Client: The target is a DUF4399 domain-containing protein from Bacillaceae: MTYKIVSFFIIFGTAGLMLYGHTANSHFISHLTENHSHRAVEAEEPVPELIIRLEETEGGYLLHEETEHFRFTRDEAVTPGGHGHLYVNGEREARVYAFPYALGELDPGTEITLVLADHEHRILTTGGYDISSNATIK

The starting nanobody is: QVQLVESGGGLVQAEGSLRLSCLVSGDISESYILGWYRQAPGKQREFVARINSNGITLYADSVRGRFTISKDNSKKTLYLQMGSLQPEDTAVYYCRLFDWSIYWGQGTQVTVSS

Co-folded model of the target and the binder:
């Protein structure tokens, strides 16, 4: 919970528990950071928007997207523009430039995340958060 | 078929507070972005705040620290809690949904007197 992070500084009285919880939380945060440890850049206004959805077909799932203030393209003259970093259950799987994108067959409960990146492969952020969207295989 | 209906606008004194609501009706997808925009007379509509389906928020610099966007999924309602209001916040406030298409509400007038 974000409020617990802010309240963390009551910590001198609970250093052992908070250090232990902090260490475990840091490993989780470090794991997420390593999965998203690519260079990052704060997006300029108007800040890009991204939504995704999954379509089930006979050949598996297709990933669809819509954006505002960003274009998926290899054309470096188009700005803001770039590609998506595709994650499946938190593991980086691909760079995606075009949609719909074929995901293949995936088990129910699989989490799909798409994160915007610029032409220099830097993850776009706003207020310290990746500009991303999630969907779950049903 | 998606409709957005704002409420909660009105006249308030400077430094006052107001809460806007936006009722979302119709079917929306799992992934979406809801937001508030505003338009003062003679100006272009400008971004105020947004929240995505995962709860991640973004604020315009002019309102950061004074306004709070939130949503109640069970009531299908988007909120904007506005504090420390100034005359410059006077505008028509619009609810916006990005869900494969862009939908706008009709707007609610907020007037901040000095």
């Amino acid at each position: 919970m974000t409020y617990k992070i802010v309240s963390f500084f009551i910590i001198f009285g609970t250093a052992g528990l908070m250090l232990y919880g902090h260490t475990a939380n840091s490993h989780f945060i470090s794991h997420l950071t390593e999965n998203h440890s690519h260079r990052a850049v704060e997006a300029e206004e108007p800040v890009p928007e991204l939504i995704i959805r999954l379509e089930e077909t006979e050949g598996g799932y297709l990933l669809h997207e819509e954006t505002e203030h960003f274009r998926f393209t290899r054309d470096e003259a188009v700005t803001p523009g770039g590609h998506g970093h595709l994650y499946v259950n938190g593991e980086r799987e691909a760079r995606v430039y075009a949609f719909p994108y074929a995901l293949g067959e995936l088990d129910p409960g699989t989490e799909i995340t798409l994160v915007l990146a610029d032409h220099e492969h830097r993850i776009l952020t706003t207020g310290g958060y990746d500009i991303s969207s999630n969907a779950t295989i049903k | 078929q998606v409709q957005l209906v704002e409420s909660g606008g009105g006249l308030v004194q400077a430094e006052g507070s107001l809460r806007l609501s936006c009722l979302v009706s119709g079917d929306i997808s799992e992934s979406y972005i809801l937001g508030w925009y505003r338009q003062a007379p003679g100006k272009q509509r400008e971004f105020v705040a947004r929240i995505n389906s995962n709860g991640i928020t973004l604020y315009a610099d002019s309102v950061r620290g004074r306004f709070t966007i939130s949503k109640d999924n069970s009531k299908k309602t988007l909120y904007l809690q506005m504090g420390s209001l100034q005359p410059e916040d006077t505008a028509v406030y619009y609810c916006r949904l990005f869900d494969w298409s862009i939908y706008w509400g009709q707007g609610t007038q907020v007037t901040v007197s000095s």

Consultant: All structures and binding effects here are model predictions, and experiments might show something different.

Client: With each chain numbered sequentially, what does Trp100→Leu do in the nanobody's CDR3?

Consultant: Trp100 lies against the target's Ile51, Arg53, His64, Glu65 and Glu66. The substitution is strongly disfavored by the calculation. No reliable binding arrangement emerges, so there are no new contacts to describe. The broad indole ring spans two target strands, and leucine is probably too small to do the same.

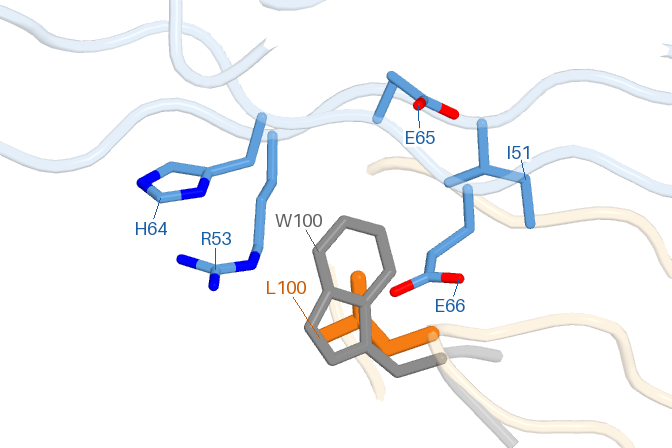
Trp100→Leu, with the old side chain in gray, the new one in orange, and target residues Ile51, Arg53, His64, Glu65 and Glu66 in blue. The close-ups each come from a single predicted structure, whose polar contacts are dashed; the text goes by what most predictions agree on, which may be fewer bonds.

Client: What about Glu30→Asp + Ser31→Leu in CDR1?

Consultant: Glu30 only grazes the target's Lys138, while Ser31 hydrogen-bonds to the target's Ser133 and Ile52 backbone. The modelled interface deteriorates sharply, and the nanobody's placement becomes uncertain. Leucine's side chain cannot form those bonds, and aspartate has less reach than glutamate, so either could be responsible.

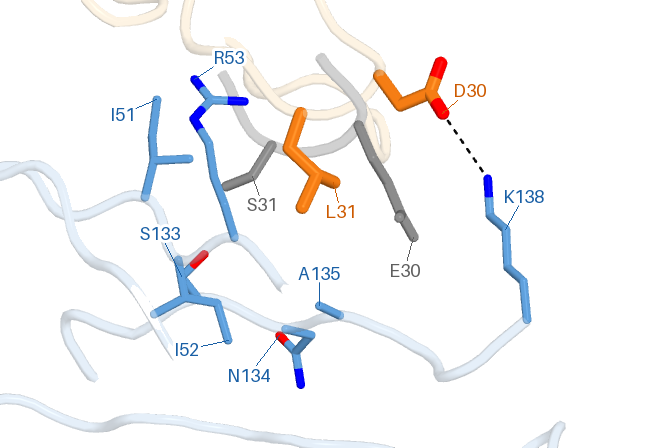
Glu30→Asp + Ser31→Leu, with target residues including Ile52, Ser133 and Lys138.

Client: And Ser31→Thr + Phe98→Arg?

Consultant: Ser31 supplies those hydrogen bonds, and Phe98 in CDR3 rests on the target's Glu49, Ile51, Glu66, Thr67 and Glu68. The pair is predicted to destabilize the complex greatly, leaving no dependable model of it. Arginine might seem suited to the glutamates, but this patch may prefer nonpolar contact with Ile51 and the acids' carbon stems. Threonine's extra methyl group could also contribute.

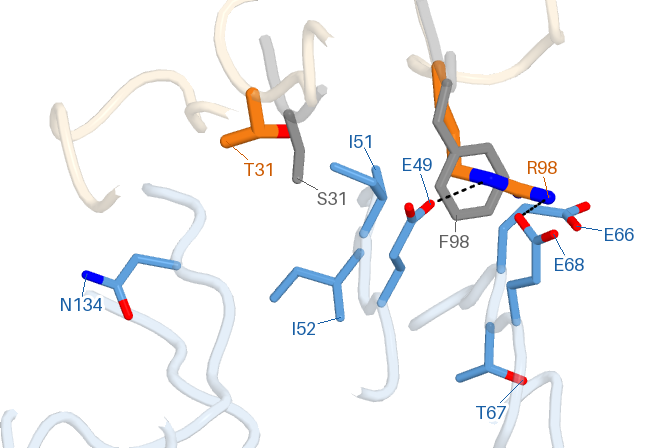
Ser31→Thr + Phe98→Arg, with target residues including Glu49, Ile51, Ile52, Glu66 and Glu68.

Client: How does Leu58→Tyr + Phe98→Glu fare?

Consultant: Leu58 in CDR2 touches the target's Val47, and Phe98 covers the patch around the target's Ile51. The calculation heavily disfavors this variant and cannot place it with confidence. A glutamate among the target's acids would plausibly be repelled, although the bulkier tyrosine may share the blame.

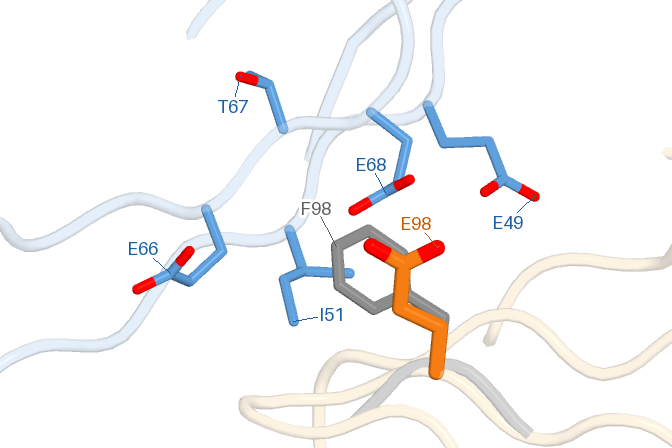
Phe98→Glu, laid onto the earlier design's pose, with target Glu49, Ile51, Glu66, Thr67 and Glu68.

Client: What happens with Glu30→Val alone?

Consultant: Glu30 has just that glancing contact with the target's Lys138. The modelled interface deteriorates severely, with no trustworthy arrangement remaining. So light a contact does not explain so large a loss, though charge attraction or the shape of CDR1 may be involved.

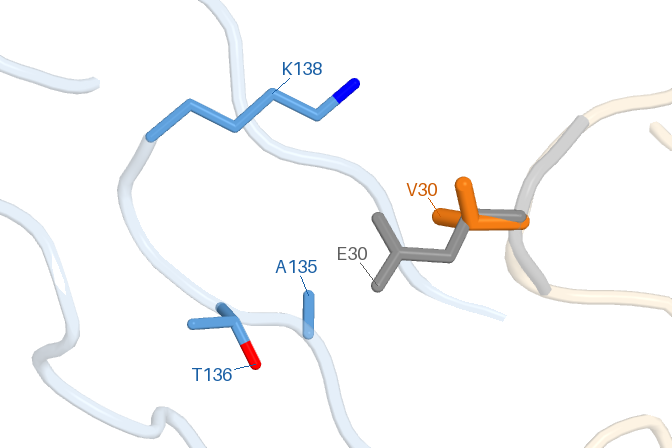
Glu30→Val, superimposed on the earlier design's pose, with target Ala135, Thr136 and Lys138.

Client: What about Arg50→Leu + Asn54→Asp in CDR2?

Consultant: Arg50 forms a salt bridge with the target's Glu49, hydrogen-bonds to its backbone at Val47 and Pro48, and leans on Val47. Asn54 hydrogen-bonds to the target's Asn134. The predicted destabilization is large, and the new contacts cannot be assigned. Leucine can replace none of arginine's polar bonds, and aspartate adds negative charge facing an acidic site, so both are plausible causes.

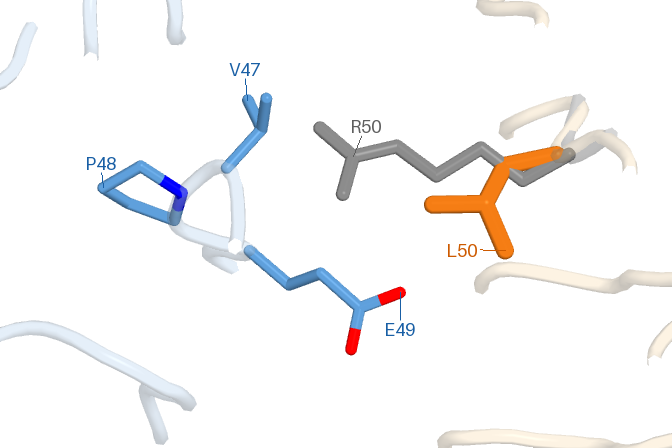
Arg50→Leu, laid onto the earlier design's pose, with target Val47, Pro48 and Glu49.

Client: And Ser31→Lys + Ile33→Trp?

Consultant: Ser31 bonds to the target's Ile52 and Ser133, while Ile33, also in CDR1, sits against its Glu49 and Ile51. This trial is strongly disfavored by the calculation, which finds no convincing way to dock it. Both replacements are much larger, and either may crowd the target strand.

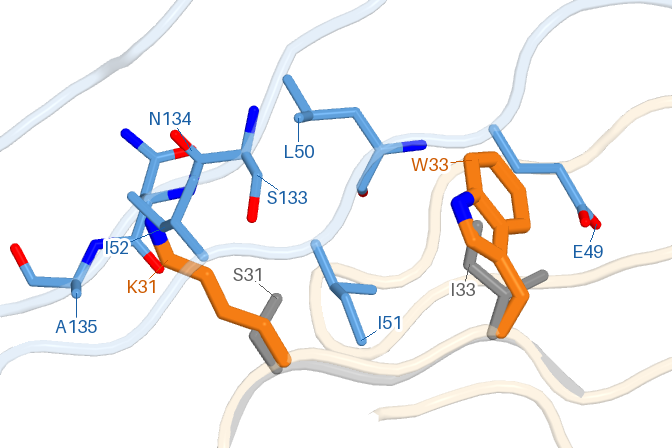
Ser31→Lys + Ile33→Trp, overlaid on the earlier design's pose, with target residues including Glu49, Ile51, Ile52 and Ser133.

Client: What does Leu58→Asn + Phe98→Ala do?

Consultant: Leu58 meets the target's Val47, and Phe98 its Ile51 and the nearby glutamates. The modelled interface deteriorates greatly, and the binding geometry is unresolved. Both substitutions remove nonpolar surface, which probably matters, but their effects cannot be separated.

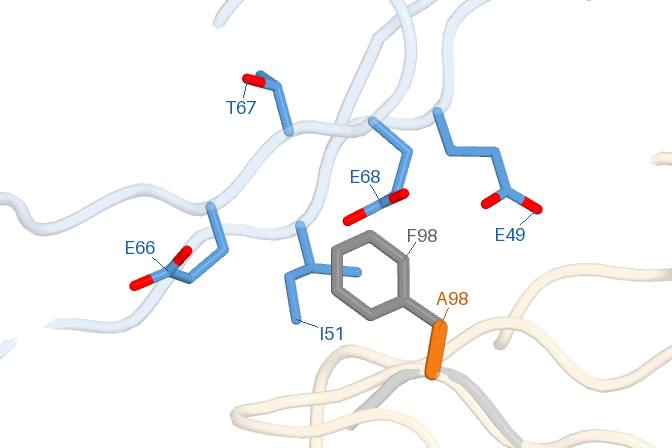
Phe98→Ala, laid onto the earlier design's pose, with target Glu49, Ile51, Glu66, Thr67 and Glu68.

Client: How about Arg96→Leu?

Consultant: Arg96 in CDR3 makes a salt bridge with the target's Glu49. Replacing it is predicted to destabilize the complex severely, and no credible placement remains. Leucine cannot pair with an acid, which suggests that this bridge matters even with the nanobody's Arg50 still present.

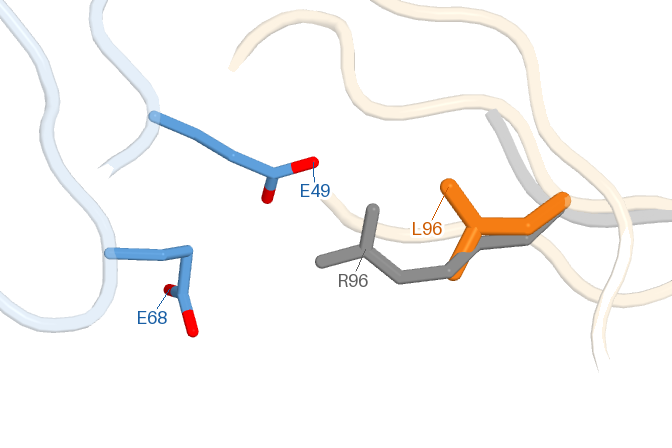
Arg96→Leu, superimposed on the earlier design's pose, with target Glu49 and Glu68.

Client: What happens with Ser101→Gly?

Consultant: Ser101 in CDR3 has no consistent contact with the target. The substitution is favored by the calculation, and this variant replaces the starting design as the current lead. Gly101 brushes the target's Glu66, which hardly explains the gain. Glycine's backbone freedom may help the loop settle against that strand.

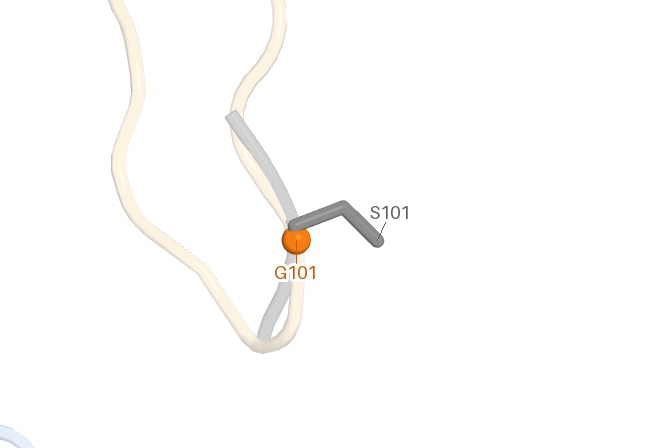
Ser101→Gly, with no target residue close enough to be drawn.

Client: On that background, what about Tyr32→Trp + Trp100→Leu?

Consultant: Tyr32 in CDR1 skims the target's Ile51, while Trp100 now covers its Ile51 to Arg53 and His64 to Glu66. Against the current lead, the modelled interface deteriorates sharply and has no reliable geometry. Leu100 is already disfavored alone, so losing the indole may be explanation enough, and the effect of Trp32 stays unknown.

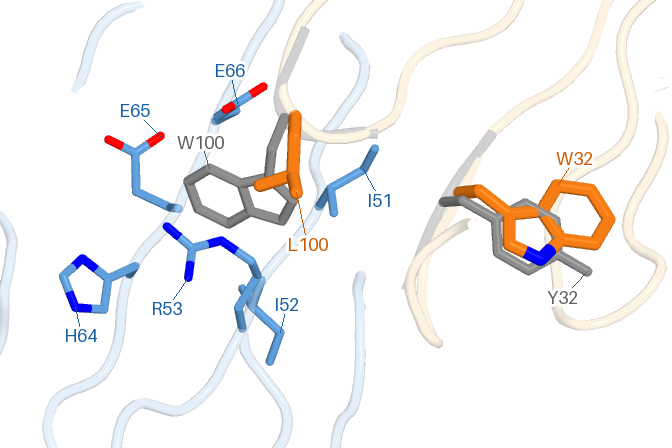
Tyr32→Trp + Trp100→Leu, with target Ile51, Ile52, Arg53, His64, Glu65 and Glu66.

Client: And Ser31→Asn?

Consultant: In the current lead, Ser31 touches the target's Ile51 and hydrogen-bonds to its Ser133 and Ile52 backbone. The substitution is predicted to stabilize the complex and is carried forward with Gly101. Asn31 bonds to the target backbone at both Ile52 and Asn134, while the Ile51 and Ser133 contacts drop out of this model. Its amide reaches farther than a hydroxyl and can both donate and accept hydrogen bonds, which probably helps it link the two strands.

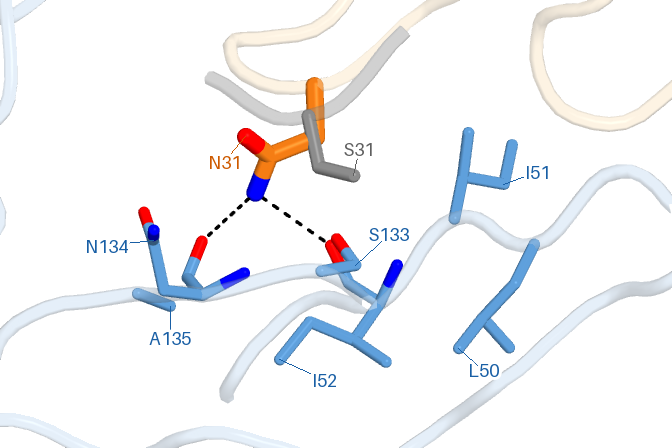
Ser31→Asn, with target residues including Ile51, Ile52, Ser133 and Asn134.

Client: How does Phe98→Tyr fare?

Consultant: Phe98 still lies on the target's Glu49, Ile51, Glu66, Thr67 and Glu68. The calculation strongly disfavors tyrosine and yields no dependable complex. Only a hydroxyl is added, so the ring's tip may lack room, or burying a polar group there may be costly.

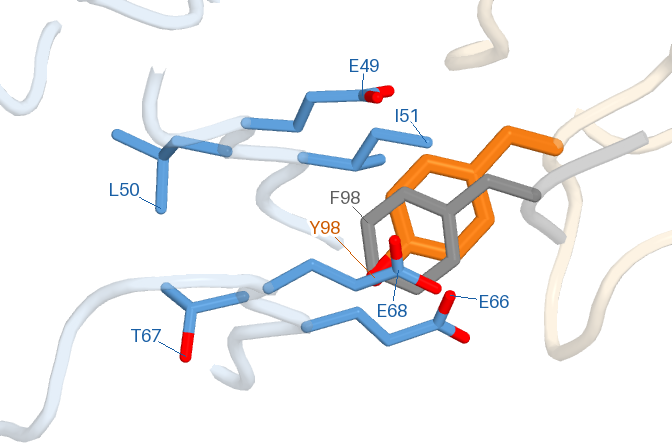
Phe98→Tyr, with target Glu49, Leu50, Ile51, Glu66, Thr67 and Glu68.

Client: What does Ile33→Pro do?

Consultant: Ile33 presses against the target's Glu49 and Ile51. Proline is predicted to destabilize the complex greatly, leaving the nanobody's position in doubt. It restricts the backbone and lacks isoleucine's projecting branch, so it may distort CDR1 as well as lose packing.

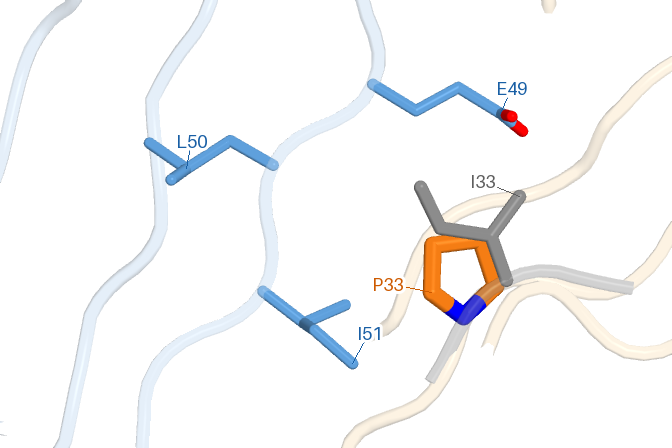
Ile33→Pro, overlaid on the earlier design's pose, with target Glu49, Leu50 and Ile51.

Client: What about Phe98→Met + Asp99→Gly?

Consultant: Phe98 occupies the same patch, from the target's Glu49 and Ile51 across to Glu66, Thr67 and Glu68, and neighboring Asp99 only grazes Ile51. The modelled interface improves, and both substitutions join the current lead. Met98 keeps those target contacts except Thr67 and adds Leu50. Gly99 lightly touches Ile51 and Glu66, and the nanobody's Asn31 gains contact with Ile51. Flexible, nonpolar methionine may fit the surface better, while removing aspartate may ease charge repulsion or free the loop. Neither can be credited alone.

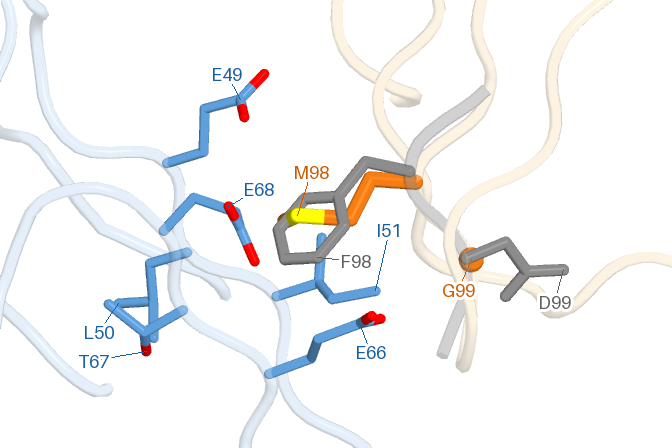
Phe98→Met + Asp99→Gly, with target Glu49, Leu50, Ile51, Glu66, Thr67 and Glu68.

Client: And Ile33→Gln + Ile56→Tyr?

Consultant: Ile33 contacts the target's Glu49 and Ile51, and Ile56 in CDR2 rests on its Tyr129. The pair is heavily disfavored by the calculation, so the current lead stands. Tyr56 still meets Tyr129, whereas Gln33 keeps Glu49 but loses Ile51. That lost nonpolar contact is a plausible cause, though an effect of Tyr56 cannot be excluded.

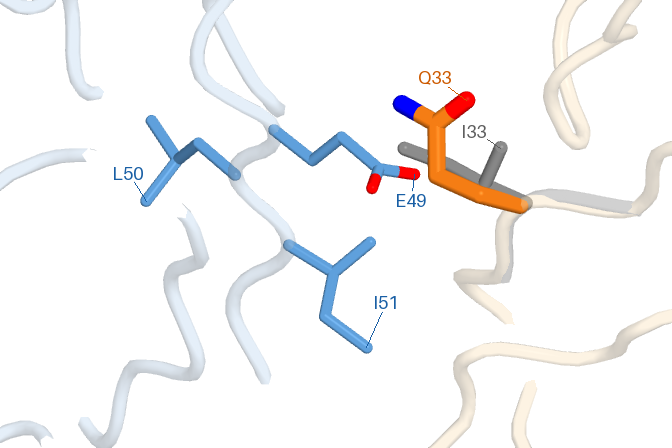
Ile33→Gln, with the old binder laid onto the new pose, beside target Glu49, Leu50 and Ile51.

Client: Which design is best overall?

Consultant: The one carrying Ser31→Asn + Phe98→Met + Asp99→Gly + Ser101→Gly, which the calculation favors over the start by a wide margin: QVQLVESGGGLVQAEGSLRLSCLVSGDISENYILGWYRQAPGKQREFVARINSNGITLYADSVRGRFTISKDNSKKTLYLQMGSLQPEDTAVYYCRLMGWGIYWGQGTQVTVSS

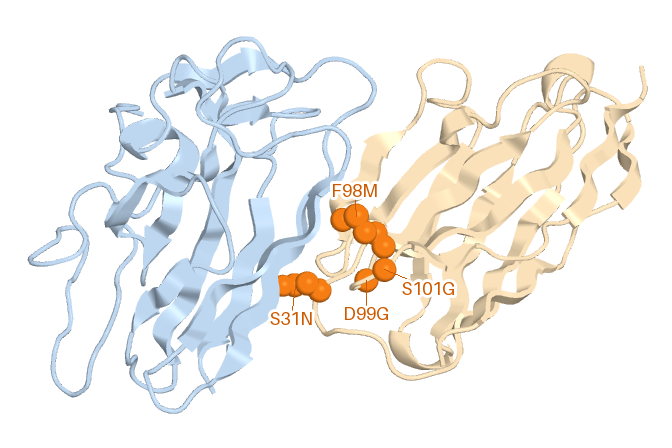
The whole final complex, with the target in pale blue, the binder in pale orange, and side chains that differ from the start as orange spheres.

Client: So what does this target want from a binder?

Consultant: The predictions favor nonpolar cover around the target's Ile51, supplied by the nanobody's branched Ile33, broad aromatic Trp100, and Met98 accompanied by Gly99. They also favor glycine at 101, and in the final model both Trp100 and Gly101 make backbone hydrogen bonds to the target's Glu66.

Around that center, they favor matched polar groups. The nanobody's Arg50 and Arg96 pair with the target's Glu49, and its Glu30 now forms a salt bridge with the target's Lys138. Asn31 bonds to the target backbone at Ile52 and Asn134, and in the final model to Ser133 too. At the edge, Ile56 and Leu58 cover the target's Tyr129 and Val47, though no trial isolates their importance.

On the nanobody, the predictions argue against shrinking Trp100 to leucine, putting tyrosine at 98 or proline at 33, and trading the charge of Glu30 or Arg96 for a nonpolar side chain. Charged or tiny residues at 98, bulky ones at 31, tryptophan or glutamine at 33, and loss of Arg50 also look best avoided, although that evidence comes only from paired substitutions.